# Reshaping a nanobody against a DUF86 protein

The target was a DUF86 domain-containing protein from Bacteroidales, or possibly one domain of it. Its site was a mostly helical surface, flanked by loops and rich in aromatic side chains.

Target sequence: MREEIRNVGRLEHMLQAINVLLEYRDKYSETDIKNDPILFFGFAKHIEIIGEAAYKLTLEYKAQHKEAPWAPIEKMRHILVHGYYKIDKDSVMQVLKEDIEPLKPIIQKLFDEELEKHKDEI

Starting nanobody: EVQLVESGGGLVQTGGSLRLSCTASGSISSFVIMGWYRQVPGTQYELVAGIDSDGNTFYEDSVKGRFTISRDNAKNTLYLQMNSLKPEDTGMYYCAGLDAVTFILSWGQGTQVTVSS

Predicted structure:
């Protein structure tokens, strides 16, 4: 599979994680998210997935699509910096509150465009 | 809905070992994170150990080096190997898992671990 075709799957993974985070961010209070370690790690893991998928996008693709803030997104892969038991709770909550929702329309559009561009090869 | 059933608890002397098992009615590979919690009656649940879908593990400091979490996808089972047990490890141990897509948190009914002096 050509490397460019793999970008479609990476965008899809980003979008899936974004959608899960937005749906369940509003289902739980901030206190609930912070106080249940498995629930909290689930949120942190989805944030990490967004960053990892963005990191794996080809450099050429990211250079062609500067409408997305790739550098900040890629830093999300570091949300679990010192392992699962030493997660920066404030950073996770800041990302959930401020950073995820603006990404959705950007990544949705990029995914839709890349899927259409490569639909016959997938 | 995936159901979780724990087994392997019991009474053991200080320094002993137990292996807890948690069998799922569905695929455990669908959980983004699974873990073991414990509770002494009248206290809050505390996470003992966890494992994510990539196999990364994490442990409460008091059990590091003594407990090992693992999973066997073929047997659809999560394990907690508990070595060098201490009286303070006494409690009800629960298996839990978080579905990666629905965020449904599944809990088992618990298995008692009692460590005697």
């Amino acid at each position: 599979m050509r490397e460019e075709i793999r970008n479609v799957g990476r965008l899809e993974h980003m979008l899936q994680a974004i959608n899960v985070l937005l749906e369940y961010r509003d289902k739980y209070s901030e206190t609930d998210i912070k106080n249940d370690p498995i629930l909290f790690f689930g949120f942190a893991k989805h944030i990490e997935i967004i960053g990892e998928a963005a990191y794996k996008l080809t450099l050429e693709y990211k250079a062609q699509h500067k409408e997305a803030p790739w550098a900040p997104i890629e830093k999300m892969r570091h949300i679990l910096v010192h392992g699962y038991y030493k997660i920066d709770k404030d950073s996770v909550m800041q990302v959930l509150k401020e950073d995820i929702e603006p990404l959705k329309p950007i990544i949705q559009k990029l995914f839709d465009e890349e899927l259409e561009k490569h639909k016959d090869e997938i | 809905e995936v159901q979780l059933v724990e087994s392997g608890g019991g009474l053991v002397q200080t320094g002993g070992s137990l292996r807890l098992s948690c069998t799922a009615s569905g695929s455990i590979s669908s959980f983004v994170i699974m873990g073991w919690y414990r509770q002494v009656p009248g206290t809050q649940y505390e996470l003992v150990a966890g494992i994510d879908s990539d196999g990364n593990t994490f442990y409460e400091d008091s059990v590091k080096g003594r407990f090992t979490i693992s999973r066997d996808n073929a047997k659809n089972t999560l394990y907690l190997q508990m070595n060098s047990l201490k009286p303070e490890d006494t409690g009800m141990y629960y298996c839990a898992g978080l579905d990666a897509v629905t965020f449904i948190l599944s809990w088992g009914q618990g298995t008692q671990v009692t460590v005697s002096s």

All structures and binding changes were computed, and none was measured at the bench. Numbering runs sequentially along each chain, without an antibody scheme.

In the starting model, binder Phe103 in CDR3 lay in a pocket formed by target Val20, Tyr24, Leu39, Gly42, Phe43 and His46. In CDR1, binder Val32 rested on target Lys45 and His46, and binder Ile33 on target Ile38, Phe41 and Tyr84. In CDR2, binder Asp52 and Asp54 formed salt bridges with target Lys45, while binder Phe58 met target Phe41 and Tyr84. Each candidate was built from the best design so far, called the working design, and compared with it.

## The Lys45 region and the helical pocket of the target

Following substitution of isoleucine 33 to phenylalanine, glycine 35 to isoleucine and aspartate 54 to tryptophan, predicted binding was greatly reduced. The candidate could not be placed reliably on the target. Tryptophan cannot keep the salt bridge to target Lys45, and the two larger CDR1 side chains may have crowded target Ile38, but the effects could not be separated.

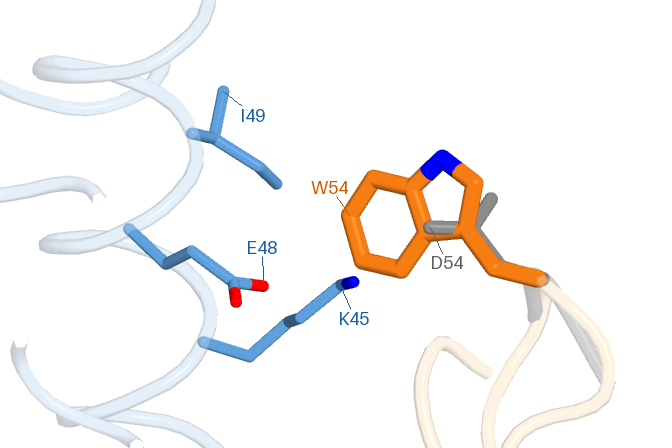
Aspartate 54 to tryptophan, overlaid on the earlier pose, with the old side chain gray, the new one orange and target Lys45, Glu48 and Ile49 blue. These views use one predicted model apiece and draw its polar contacts as dashes; the text counts only contacts that most of the models share.

With phenylalanine 103 changed to tyrosine, the binder was predicted to bind about as well as before. The pose shifted: the ring left its pocket for target Phe41, Lys45 and Ile49, and binder Asp54 lost its salt bridge. New contacts may have offset the losses, and the substitution was not kept.

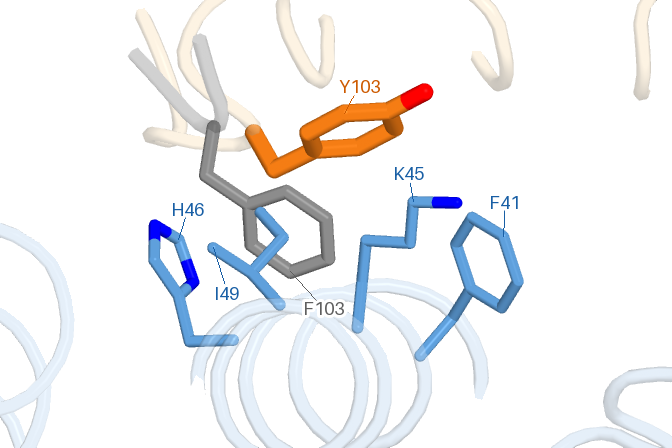
Phenylalanine 103 to tyrosine near target Phe41, Lys45, His46 and Ile49, with the old binder overlaid on the new pose.

Changing aspartate 52 to glutamate, phenylalanine 58 to glutamate and phenylalanine 103 to leucine sharply weakened modelled binding. Both salt bridges to target Lys45 disappeared, binder position 58 lost target Phe41, and binder Leu103 no longer reached target Leu39 or His46. Any of these losses could have contributed.

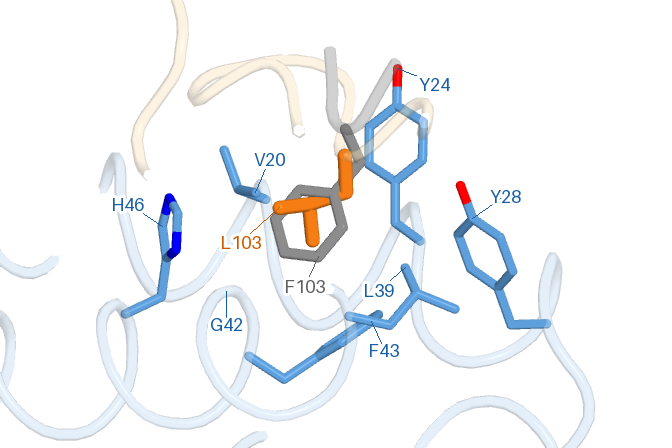
Phenylalanine 103 to leucine among target Val20, Tyr24, Leu39, Phe43 and His46.

## The binder's CDR2 and CDR3

For phenylalanine 58 to tyrosine, predicted binding was higher, and this candidate became the working design. The ring kept target Phe41 and Tyr84 and added target Tyr85. Broader aromatic contact may have outweighed the loss of hydrogen bonds from binder Lys64 to target Tyr85 and from the binder's Phe103 backbone to target Tyr28.

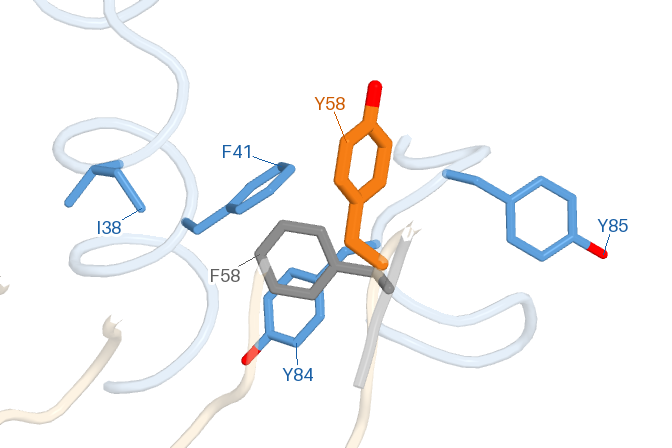
Phenylalanine 58 to tyrosine beside target Phe41, Tyr84 and Tyr85.

The isoleucine 104 to glutamate variant was expected to bind more strongly and was carried forward. Neither side chain at this CDR3 position made a lasting contact with the target, so any benefit was presumably indirect. Elsewhere, the backbone of binder Tyr59 gained a hydrogen bond to target Tyr85, while binder Leu98 and Phe103 settled against target Leu39 and Gly42, respectively.

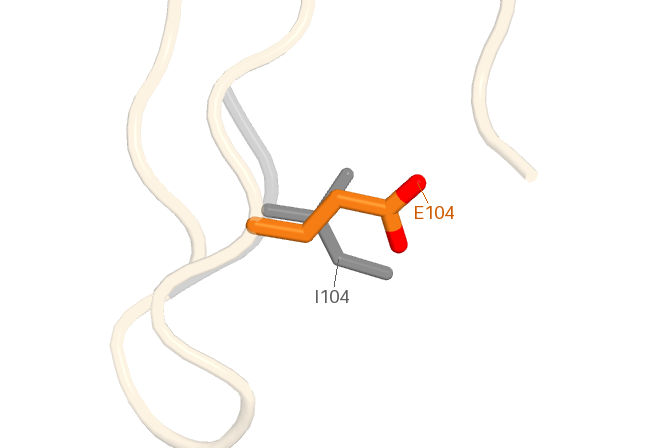
Isoleucine 104 to glutamate, with no target residue near enough to be drawn.

The computed effect of serine 53 to asparagine, threonine 57 to tyrosine and phenylalanine 103 to lysine was much weaker binding, and no dependable pose emerged. The two CDR2 residues had only grazed the target. Putting a charge into the largely hydrophobic pocket was therefore a plausible cause, although the lysine was not tested alone.

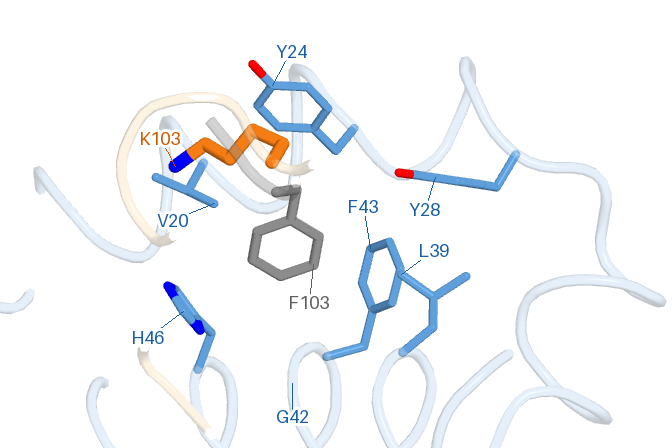
Phenylalanine 103 to lysine, overlaid on the earlier pose, among target Val20, Tyr24, Leu39, Phe43 and His46.

Following substitution of tyrosine 58 back to phenylalanine, phenylalanine 103 to tyrosine and leucine 105 to threonine, predicted binding was enhanced. All three joined Glu104 in the working design. This time binder Tyr103 stayed in the pocket, adding hydrogen bonds to target His46 and the backbone of target Gly42 and Phe43. Such partners can repay the cost of burying a hydroxyl. Binder Phe58 retained the aromatic neighbours of the tyrosine it replaced, and binder Thr105 only brushed target Ile38. This candidate alone could not show which substitution mattered.

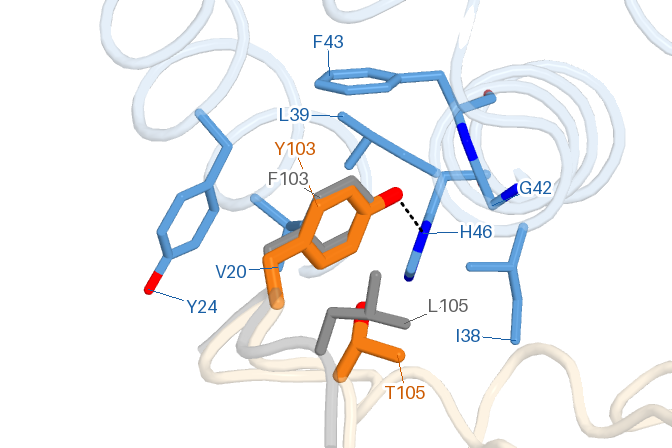
Phenylalanine 103 to tyrosine and leucine 105 to threonine, with target Tyr24, Ile38, Gly42, Phe43 and His46.

## CDR1 and the target's aromatic patch

With valine 32 changed to glutamine, the binder was expected to bind far worse. Valine had fitted against target Lys45 and His46, whereas the glutamine candidate found no convincing placement. A longer, polar side chain may have been hard to accommodate so close to the helix.

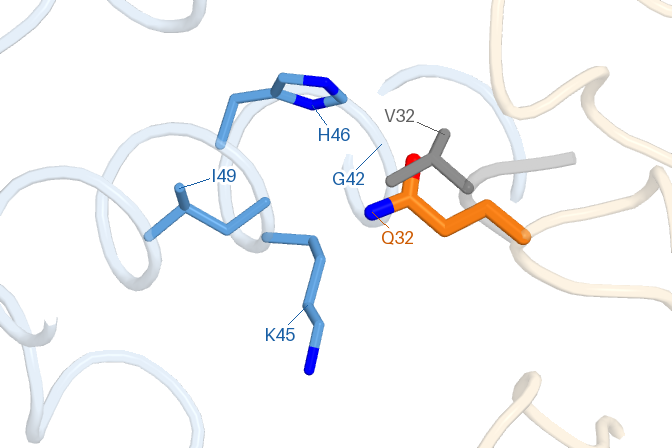
Valine 32 to glutamine beside target Gly42, Lys45, His46 and Ile49.

Changing isoleucine 33 to tyrosine greatly weakened predicted binding. The tyrosine still touched target Ile38 and Tyr84 but exchanged target Phe41 for Pro37, and the nanobody adopted a different pose. This suggested that the ring was too bulky for the space isoleucine had filled.

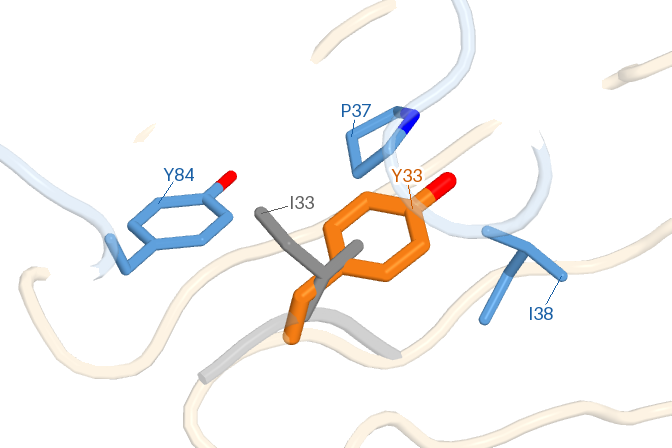
Isoleucine 33 to tyrosine near target Pro37, Ile38 and Tyr84, with the old binder overlaid on the new pose.

For phenylalanine 58 to histidine, computed binding was lower. Histidine kept target Phe41 and Tyr84, reached target Gly83 and hydrogen-bonded to the target's Tyr84 backbone. However, it lost target Tyr85, and binder Tyr37 lost its hydrogen bond to target Asp36. The smaller, more polar ring apparently suited this aromatic patch less well.

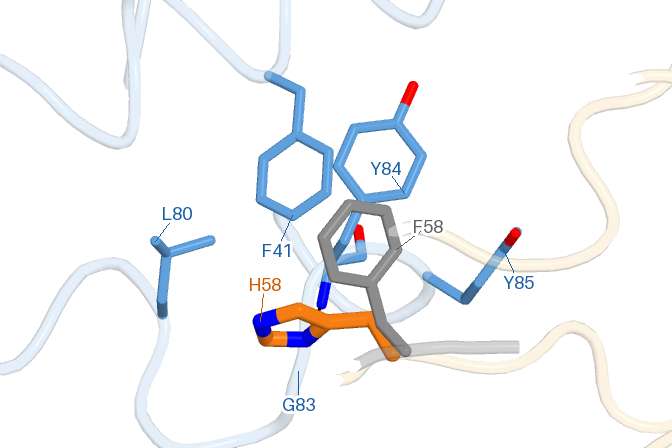
Phenylalanine 58 to histidine beside target Phe41, Gly83, Tyr84 and Tyr85.

The variant combining isoleucine 33 to tryptophan, tyrosine 59 to histidine and tyrosine 103 to phenylalanine was predicted to bind much less strongly. In its altered pose, binder Trp33 lay on target Pro37, Ile38 and Tyr84, and binder His59 had no stable partner. Binder Phe103 abandoned the pocket for target Phe41, Leu80, Gly83 and Tyr84.

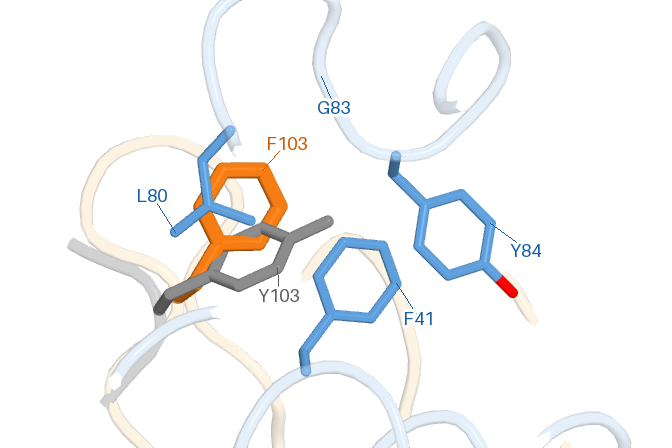
Tyrosine 103 to phenylalanine near target Phe41, Leu80, Gly83 and Tyr84, with the old binder overlaid on the new pose.

The modelled effect of isoleucine 33 to tryptophan alone was far weaker binding. Like tyrosine, tryptophan traded target Phe41 for Pro37 and changed the pose. This substitution could thus have accounted for the preceding result, and it reinforced the inference that large rings did not fit here.

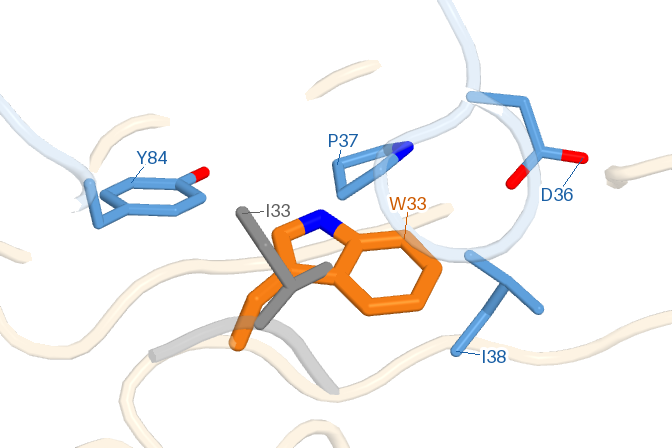
Isoleucine 33 to tryptophan near target Pro37, Ile38 and Tyr84, with the old binder overlaid on the new pose.

Following substitution of tyrosine 59 to histidine alone, predicted binding was essentially unaltered. Either residue at this CDR2 position made only glancing contact with target Tyr85, which may explain the tolerance. The working design kept its tyrosine.

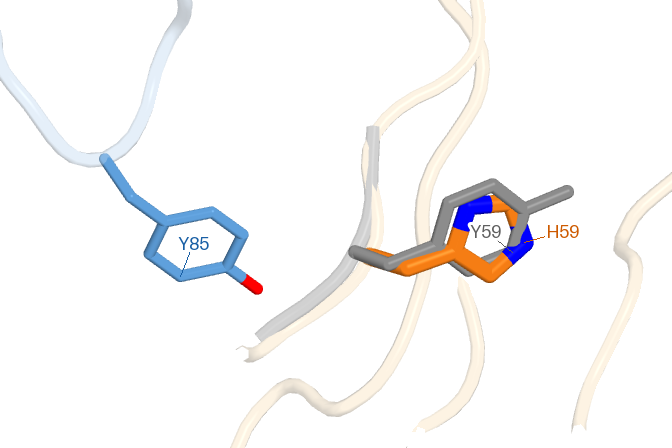
Tyrosine 59 to histidine beside target Tyr85.

With valine 32 changed to serine, isoleucine 33 to methionine and threonine 102 to phenylalanine, the binder was expected to bind much worse, and its position became uncertain. Binder Thr102 had bonded to target Tyr24 through its backbone, which phenylalanine could in principle also do. Losing both branched, hydrophobic CDR1 side chains was a reasonable but unproven explanation.

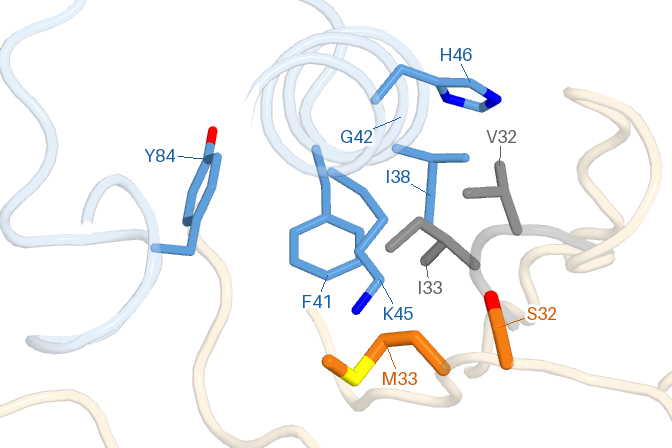
Valine 32 to serine and isoleucine 33 to methionine, with target Ile38, Phe41, Lys45, His46 and Tyr84.

## The interface rim and the binder's rings

Changing serine 53 to tyrosine, alanine 96 to methionine and alanine 100 to leucine strongly weakened computed binding. Each larger residue turned a marginal contact into a closer one: binder Tyr53 with target Lys45 and Ile49, binder Met96 with target Ile38, and binder Leu100 with target His46. Yet binder Ile33 lost target Tyr84, binder Leu47 lost target Phe41, and binder Tyr37 lost its hydrogen bond to the target's Ile38 backbone. The added bulk may have disturbed more valuable interactions than it created.

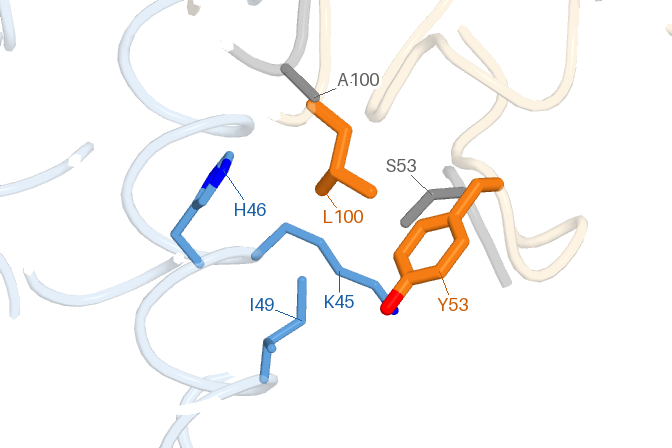
Serine 53 to tyrosine and alanine 100 to leucine beside target Lys45, His46 and Ile49.

For phenylalanine 58 to isoleucine, predicted binding was far lower. Isoleucine still touched target Phe41, Tyr84 and Tyr85, so the contacts did not explain the drop. A flat ring may simply have matched these aromatic neighbours better than a branched chain.

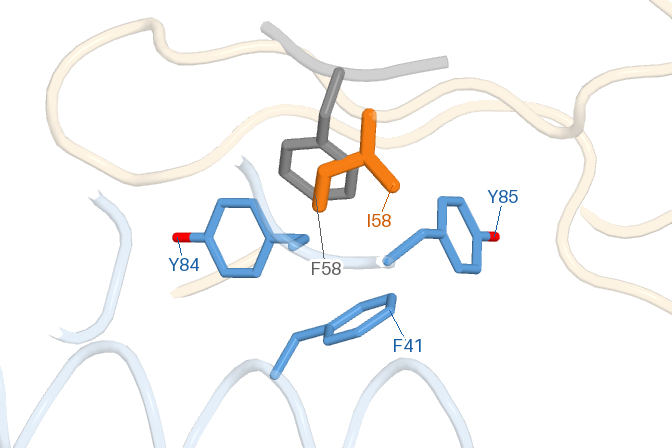
Phenylalanine 58 to isoleucine among target Phe41, Tyr84 and Tyr85.

The tyrosine 103 to arginine variant was predicted to bind far less strongly, with no trustworthy pose. Arginine can donate hydrogen bonds, but its charge and flexible chain were probably poor replacements for a ring enclosed by target Val20, Tyr24, Leu39 and Phe43.

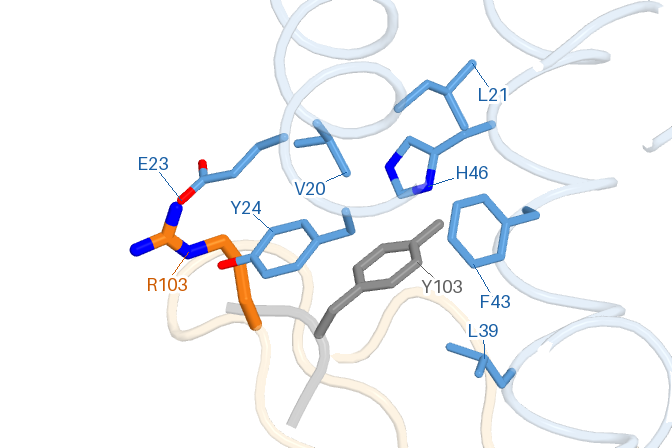
Tyrosine 103 to arginine, overlaid on the earlier pose, among target Val20, Tyr24, Leu39, Phe43 and His46.

The expected effect of tyrosine 103 to phenylalanine alone was weaker binding. The ring stayed in the pocket, but its hydrogen bonds to target Gly42, Phe43 and His46 were gone, as was its backbone bond to target Tyr28. Nearby, a backbone bond from binder Val101 to target Tyr24 gave way to one from binder Ala100 to target His46. Because only the hydroxyl differed, this comparison supported its value in the working design, even though adding it to the starting nanobody had made little difference.

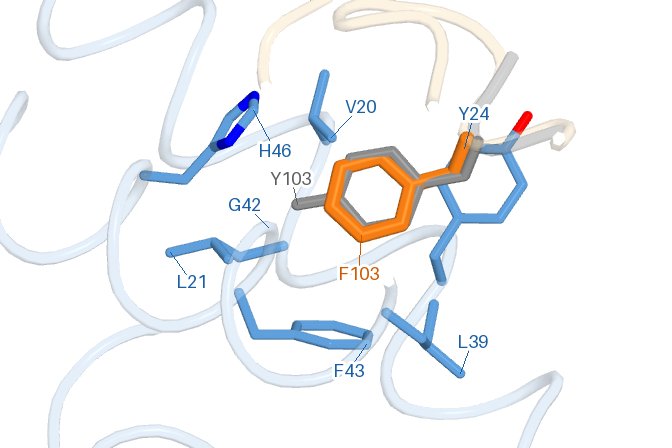
Tyrosine 103 to phenylalanine among target Val20, Tyr24, Gly42, Phe43 and His46.

## The whole interface

The best design carried phenylalanine 103 to tyrosine, isoleucine 104 to glutamate and leucine 105 to threonine, with position 58 back at phenylalanine. It was predicted to bind far better than the starting nanobody, and its interface was modelled with confidence.

Final nanobody: EVQLVESGGGLVQTGGSLRLSCTASGSISSFVIMGWYRQVPGTQYELVAGIDSDGNTFYEDSVKGRFTISRDNAKNTLYLQMNSLKPEDTGMYYCAGLDAVTYETSWGQGTQVTVSS

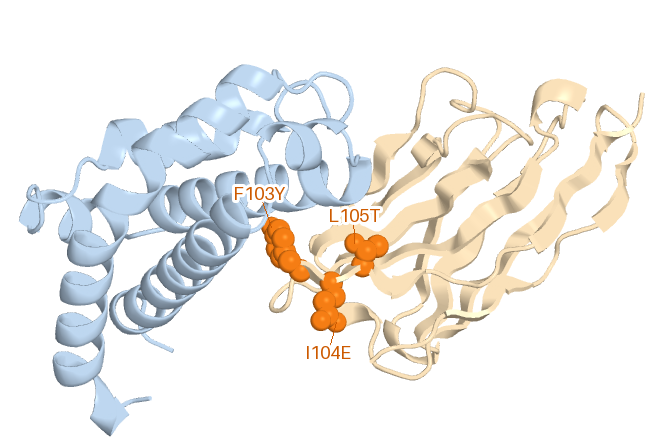
The final complex, with the target pale blue, the binder pale orange and side chains that differ from the start as orange spheres.

The predictions favored an aromatic ring at binder position 103, ideally a tyrosine seated so that it both filled the helical pocket and hydrogen-bonded within it. They favored phenylalanine or tyrosine at binder position 58, against target Phe41, Tyr84 and Tyr85, and compact hydrophobic residues at binder positions 32 and 33. Glutamate was preferred to isoleucine at binder position 104 without a direct contact, while the contribution of binder Thr105 was never isolated.

The best design also retained binder Asp52 and Asp54 opposite target Lys45, and the framework hydrogen bonds from binder Tyr37 to target Asp36 and Ile38, although none of these binder residues was varied alone. On the binder, the predictions disfavored positive charge at 103, large rings at 33, glutamine at 32, histidine or isoleucine at 58, and enlarging several rim residues at once.